# Fitting a nanobody to the charged loops of an archaeal protein

How can a binder grip a surface that water already serves well? This site, on a flavodoxin-like domain-containing protein from Candidatus Woesearchaeota, mixes acidic and basic side chains with exposed loop backbone. Polar groups buried there need new partners to replace the water they lose.

Target: MKTLVVFYSMTGMTKEIAVHISEKLDCDIEEIFDVKTRKGILGFIKSGFESVFRIMPKIKETGLNPENYGLIIIGTPVWAGNMASPVRTYLFQNNEKLDKVAFFCTMQGNDNKKIFLEMERVSESEPLACLALTDSEIKQEKHIKKVKEFIKKIKDSGKR

Starting nanobody: QVQLVESGGGSVQAGGSLRLSCAASGTLSDFKSVGWFRQAPGKEREGVAALSLRGGRTYYADSVKGRFTVSLDNAKNTVYLQMNSLKPEDTALYYCAASSEPMGKRIRASDFDYWGQGTQVTVSA

The predicted pose of the binder on its target:
Amino acid sequence: MKTLVVFYSMTGMTKEIAVHISEKLDCDIEEIFDVKTRKGILGFIKSGFESVFRIMPKIKETGLNPENYGLIIIGTPVWAGNMASPVRTYLFQNNEKLDKVAFFCTMQGNDNKKIFLEMERVSESEPLACLALTDSEIKQEKHIKKVKEFIKKIKDSGKR
Amino acid sequence: QVQLVESGGGSVQAGGSLRLSCAASGTLSDFKSVGWFRQAPGKEREGVAALSLRGGRTYYADSVKGRFTVSLDNAKNTVYLQMNSLKPEDTALYYCAASSEPMGKRIRASDFDYWGQGTQVTVSA
Repeated sequence: MKTLVVFYSMTGMTKEIAVHISEKLDCDIEEIFDVKTRKGILGFIKSGFESVFRIMPKIKETGLNPENYGLIIIGTPVWAGNMASPVRTYLFQNNEKLDKVAFFCTMQGNDNKKIFLEMERVSESEPLACLALTDSEIKQEKHIKKVKEFIKKIKDSGKR
Repeated sequence: QVQLVESGGGSVQAGGSLRLSCAASGTLSDFKSVGWFRQAPGKEREGVAALSLRGGRTYYADSVKGRFTVSLDNAKNTVYLQMNSLKPEDTALYYCAASSEPMGKRIRASDFDYWGQGTQVTVSA
């Protein structure tokens, strides 16, 4: 099943996991980029506000068309308990082009069920698998087994 | 092992209606999606309509949108395909299929693990 990993990352934690997944699956990968800056304290406040209020900011045009893939794996950091606002834009703009999906997130805390339900709602797609990782798990290299389990779940679904 | 049994096929004149039924052995709770496929002579099997059993989201081939409706009757453990405004090109053997996995937005036969025997629908001009 032709697969694409699409992700947004501000601090690099989500990117690290996205790259790891793409290497294990030997698949294409693409990063979502902001049009406008999020630097500084104003950028931090803007980011939280947008996620709480489900704002969809403008993102840079992506080069890979999700319509060409049977599975899209979407990765996001958690901002204020929700997906990063650029990821919401991507899912909303492309929901008709998404066939099968899987989700992952990177977070400070443990409240992950609401984020995946919201991603499902915006993408209009039930995910094959979901993976939530804390920053602590990643820094301590405790994420490797969870990533393997996520990939196995995806591969078992795709063996049809 | 799961069995799917289709019924409701038959012959009808163009413009008519038929309702296909798909009964599953046991409960549909073991499945995540159910779909209807059809195969006309000399053509490949194509997806017609599908239903996600969680949330009830429905999917339709462009050729049947607005004419066909897929639905679930939980009390009877049965999935229906209501076919209205039938055309001669709808003539085909219709199959019910089920999957234990979430479906994508494209109704692909390769995503479905359990299949019925099929019921013939014939639409006369």

Numbering runs sequentially along each chain, without an antibody scheme. All structures and binding outcomes here come from calculation, not experiment. Each mutant is built on and compared with the reference, the best design so far.

## G104→I

Binder G104, in CDR3, only grazes target D99 and K100. What happens with isoleucine there?

Prediction: The mutant is far less likely to bind, by the model, and has no reliable placement. A branched side chain may crowd the loop or forbid a bend that glycine allows.

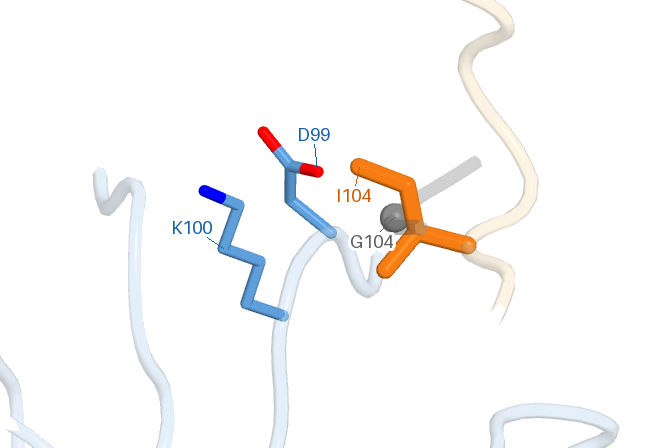
G104→I near target D99 and K100, with the old side chain gray, the new one orange and target residues blue. Here and below, any dashes link polar atoms that lie close in one sampled model; the discussion ignores those that don't recur across predictions.

## K105→I

Binder K105, in CDR3, hydrogen-bonds to target S125 and the backbone of N95, L98, S123 and E124. How does isoleucine compare?

Prediction: It makes a far poorer predicted binder, with no dependable pose. A hydrocarbon side chain cannot donate those hydrogen bonds.

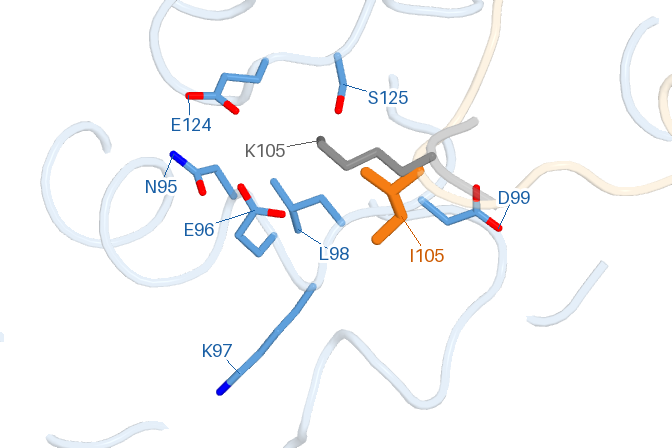
K105→I laid onto the earlier pose, with target N95, L98, D99, E124 and S125.

## K105→N

What if asparagine, polar but neutral, replaces that backbone-binding lysine?

Prediction: By the model, binding is much less likely, and the pose is uncertain. Polarity alone seems insufficient without lysine's reach and charge.

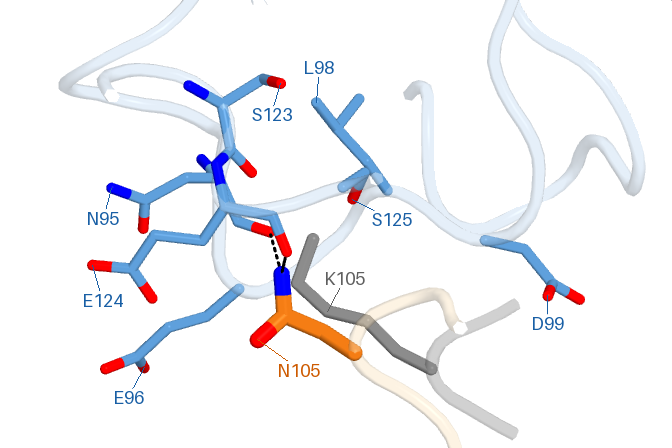
K105→N beside target N95, L98, D99 and S123 to S125.

## R106→G

Binder R106, in CDR3, salt-bridges target D99 and hydrogen-bonds to the E67 backbone. What follows from removing its side chain?

Prediction: The result is a poorer predicted binder. Glycine hardly reaches D99, and the lost charge pairing probably matters.

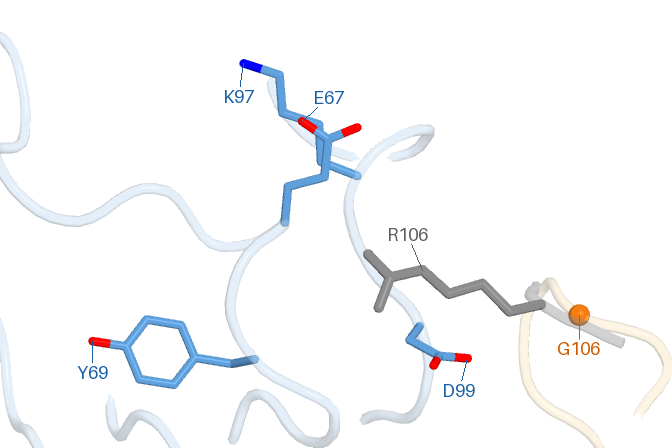
R106→G with target E67, Y69, K97 and D99.

## R57→L

Binder R57, in CDR2, rests against target E124. How does leucine fare?

Prediction: This mutant is more likely to bind, by the model, and becomes the reference. L57 lies against E124 and S125, while binder Y59 gains a hydrogen bond to the E124 backbone. Arginine formed no salt bridge, so a compact nonpolar group may fit at less cost.

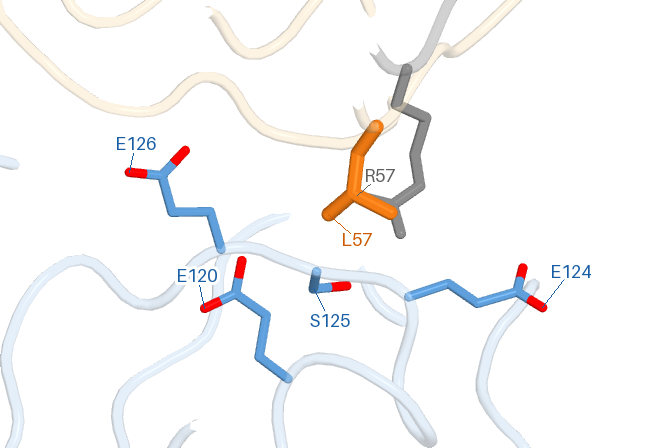
R57→L with target E120, E124, S125 and E126.

## K105→R

Binder K105 still bonds to target S125 and the surrounding backbone. What does arginine do in its place?

Prediction: It is about as likely to bind, by the model, so lysine stays. R105 keeps the backbone bonds, though its S125 bond and binder R106's salt bridge to target D99 disappear. A long, positive donor appears to be the shared requirement.

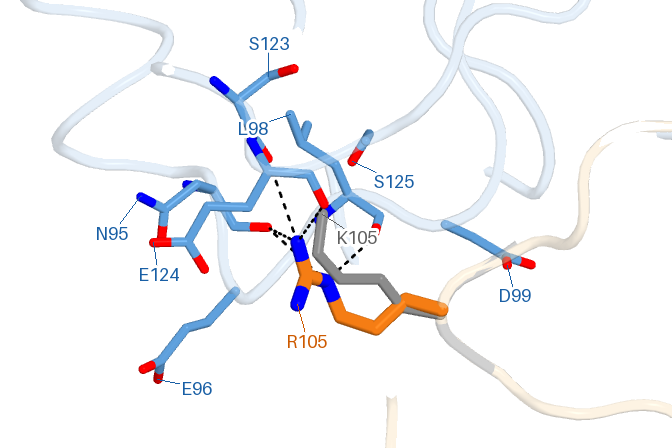
K105→R among target N95, L98, D99 and S123 to S125.

## G104→S + K105→G

Binder G104 skims target D99 and K100, and K105 bonds to nearby backbone. What if serine and glycine replace them?

Prediction: The pair gives a much poorer predicted binder that cannot be placed with confidence. Losing lysine could suffice, so serine's effect is unknown.

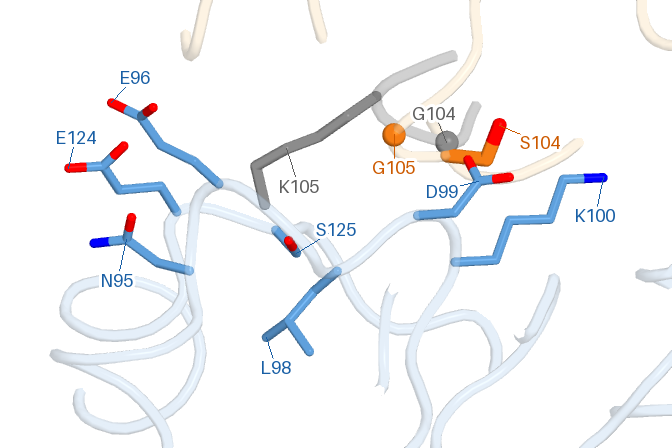
G104→S + K105→G laid onto the earlier pose, with target L98, D99, K100, E124 and S125.

## G104→R + R108→Y

In CDR3, binder G104 sits lightly by target D99 and K100, while R108 salt-bridges D99. How do arginine and tyrosine perform there?

Prediction: Binding becomes far less likely, by the model, with no trustworthy pose. Crowding at 104 would echo the isoleucine result, but the mutations are not separated.

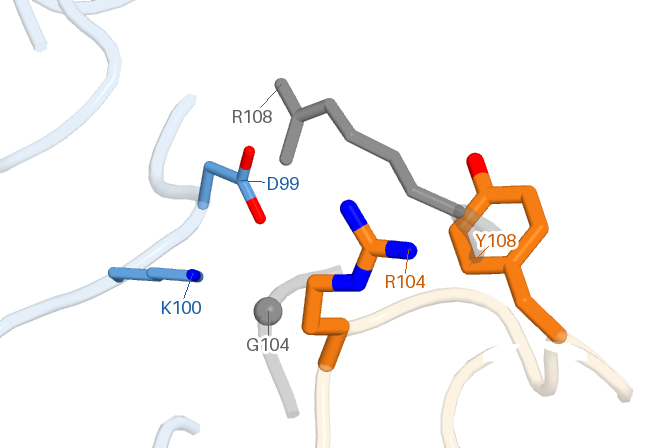
G104→R + R108→Y near target D99 and K100.

## G55→L

Binder G55, in CDR2, has no lasting contact with the target. What does adding leucine do?

Prediction: It yields a better predicted binder, the new reference. L55 settles against target E120 and E126, probably covering their nonpolar stems. Binder P102 gains contact with target P127, although K105 loses its bond to the E124 backbone.

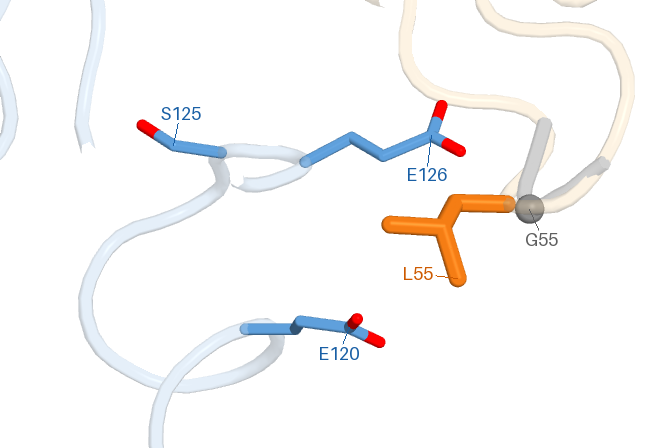
G55→L with target E120, S125 and E126.

## E101→P + K105→N

In CDR3, binder E101 hydrogen-bonds to target S157 and touches R160, while K105 bonds to S125 and the N95 and S123 backbone. What about proline and asparagine?

Prediction: This is a far poorer predicted binder. P101 touches S157 without a hydrogen bond, and N105 bonds to the E96 and L98 backbone instead. Asparagine was already damaging alone, so proline's share is unclear.

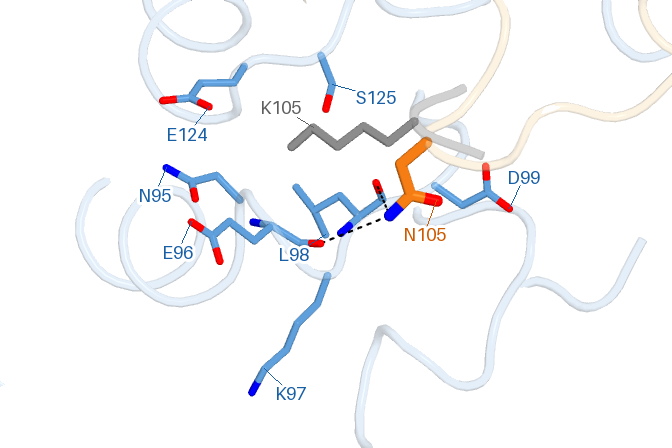
K105→N with target N95 to D99, E124 and S125.

## P102→L

Binder P102, in CDR3, nestles against target E126, P127 and L128. How does leucine compare?

Prediction: The mutant is less likely to bind, by the model. L102 misses P127, and binder E101 loses its hydrogen bond to target S157. Proline's ring may hold the loop in shape.

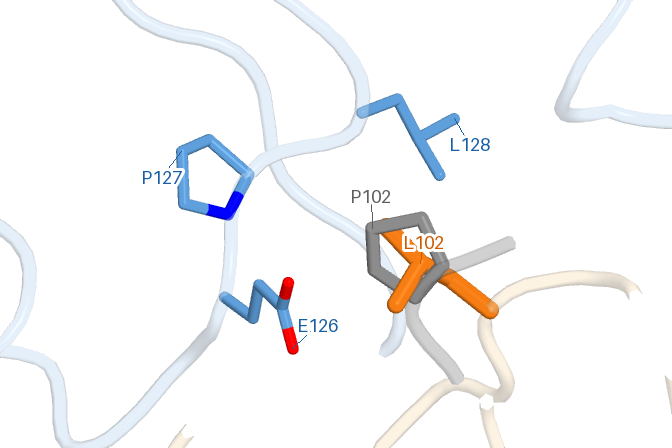
P102→L against target E126, P127 and L128.

## E101→D + R108→T

Binder E101 contacts target S157 and R160. Binder R108 pairs with target D99 but lies near the like-charged K100. What do aspartate and threonine bring?

Prediction: Together they make a better predicted binder and are carried forward. D101 keeps the S157 hydrogen bond and salt-bridges R160, while T108 makes no persistent contact. The new bridge or relief from repulsion could be responsible.

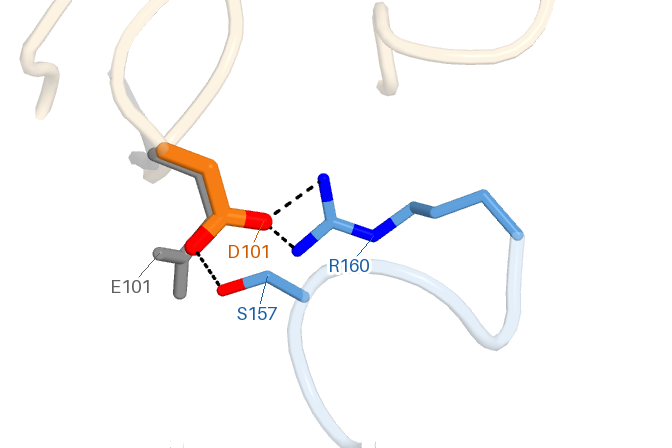
E101→D with target S157 and R160.

## P102→K

What if lysine replaces the binder proline lying along target E126, P127 and L128?

Prediction: By the model, it is far less likely to bind. K102 hydrogen-bonds to the P127 backbone but no longer packs there, and binder S100 loses its bond to target R160. Again, proline's shape and stiffness seem important.

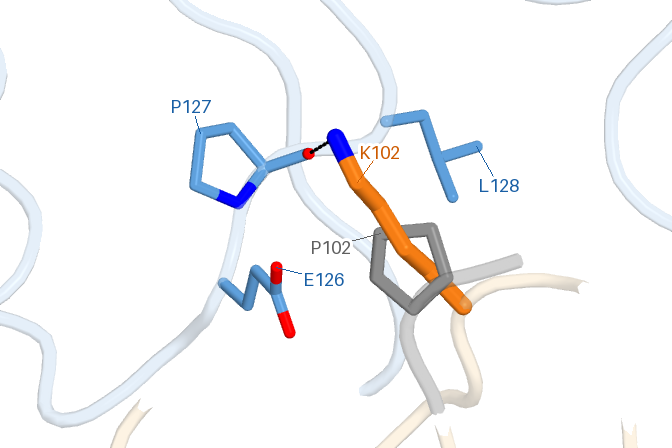
P102→K against target E126, P127 and L128.

## D101→E

Binder D101 hydrogen-bonds to target S157 and salt-bridges R160. What happens when glutamate returns?

Prediction: It is a comparable predicted binder, and aspartate stays. E101 keeps the S157 bond without the bridge, suggesting that the earlier gain owed more to R108→T.

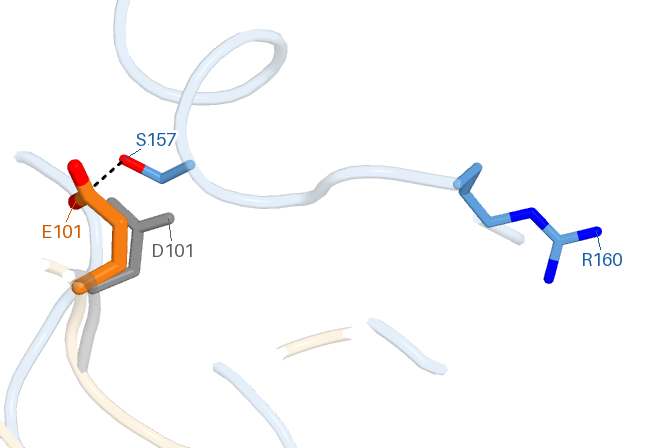
D101→E with target S157 and R160.

## L55→W + S99→R

Binder L55 covers target E120 and E126, and binder S99, in CDR3, brushes R160. How do tryptophan and arginine fare?

Prediction: They produce a much poorer predicted binder. W55 contacts target L117 and E120 but leaves E126, and R99 bonds to the S157 backbone. Binder S100 and D113 lose their bonds to R160. Repulsion between the arginines is plausible, but either mutation could be responsible.

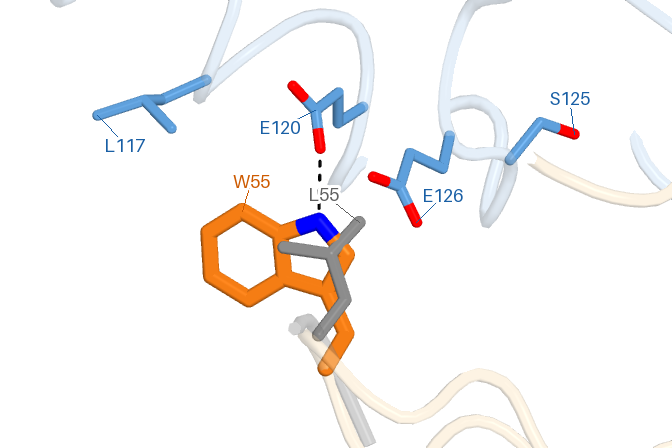
L55→W with target L117, E120, S125 and E126.

## S110→D

Binder S110, in CDR3, lies at the fringe of target R160. What does an acid do here?

Prediction: The mutant is roughly as likely to bind, by the model, and is not kept. D110 finds no stable partner, and binder D113 loses its R160 salt bridge. The contacts do not explain why that costs so little.

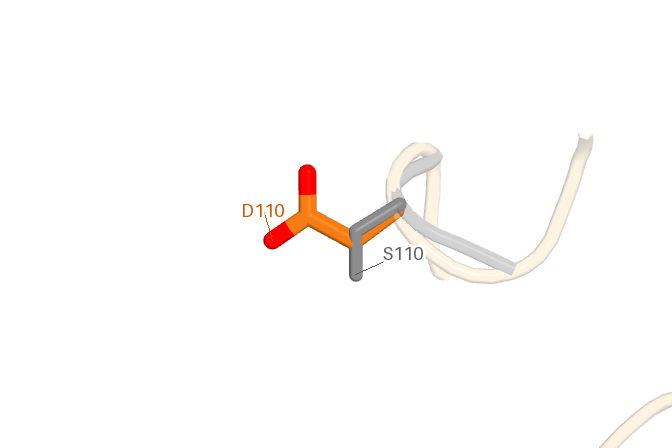
S110→D, with no target residue close enough to draw.

## D101→Y + P102→L

Binder D101 bonds to target S157 and R160, and P102 lies along E126 to L128. What about tyrosine and leucine?

Prediction: The combination is a poorer predicted binder. Y101 touches target D156, S157 and K159 but loses aspartate's bonds. L102 gains a backbone bond with S157 yet misses P127. Leucine was unfavorable alone, leaving tyrosine's effect uncertain.

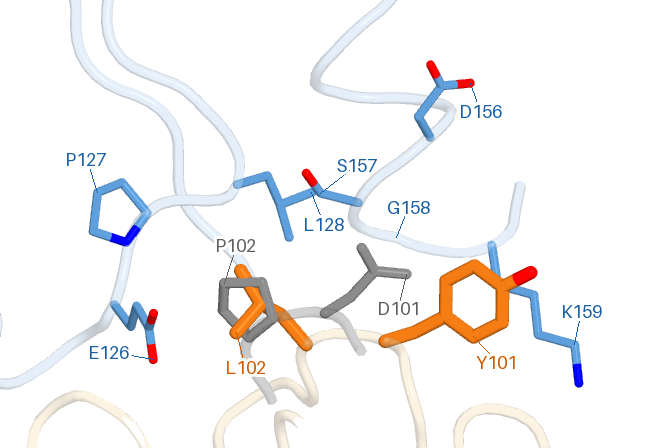
D101→Y + P102→L with target E126 to L128 and D156 to K159.

## The resulting design

The best design carries G55→L + R57→L + E101→D + R108→T. It is a far better predicted binder than the start, with a confidently modelled interface.

Final nanobody: QVQLVESGGGSVQAGGSLRLSCAASGTLSDFKSVGWFRQAPGKEREGVAALSLRLGLTYYADSVKGRFTVSLDNAKNTVYLQMNSLKPEDTALYYCAASSDPMGKRITASDFDYWGQGTQVTVSA

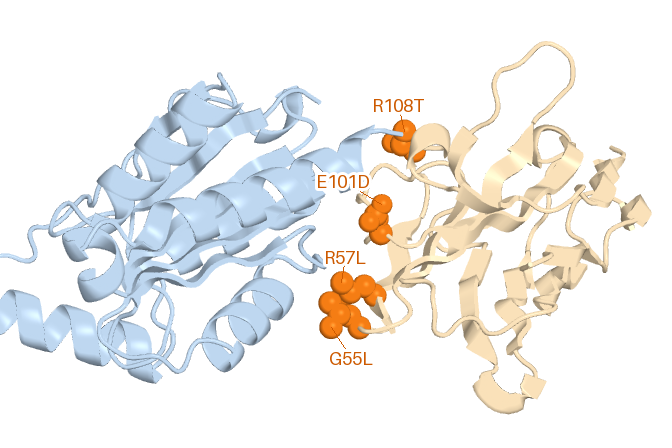
The final complex, with the target pale blue, the binder pale orange and changed side chains as orange spheres.

## What does this target want from a binder?

In CDR3, the predictions favor a long, positive side chain at binder 105 to bond with target backbone, and arginine at 106 to pair with target D99. They favor glycine at 104 and proline at 102, with either acid at 101 facing target S157. Binder D111 and D113 meet target K100 and R160 in the model, though neither was varied.

In CDR2, they favor leucines at 55 and 57 against the target's acidic E120 to E126 stretch, beside the salt bridges of binder R54.

They argue against bulk at 104, short or nonpolar residues at 105 and replacing P102. More tentatively, they discourage positive charge near target K100 or R160, even when it offers a salt bridge or hydrogen bond elsewhere.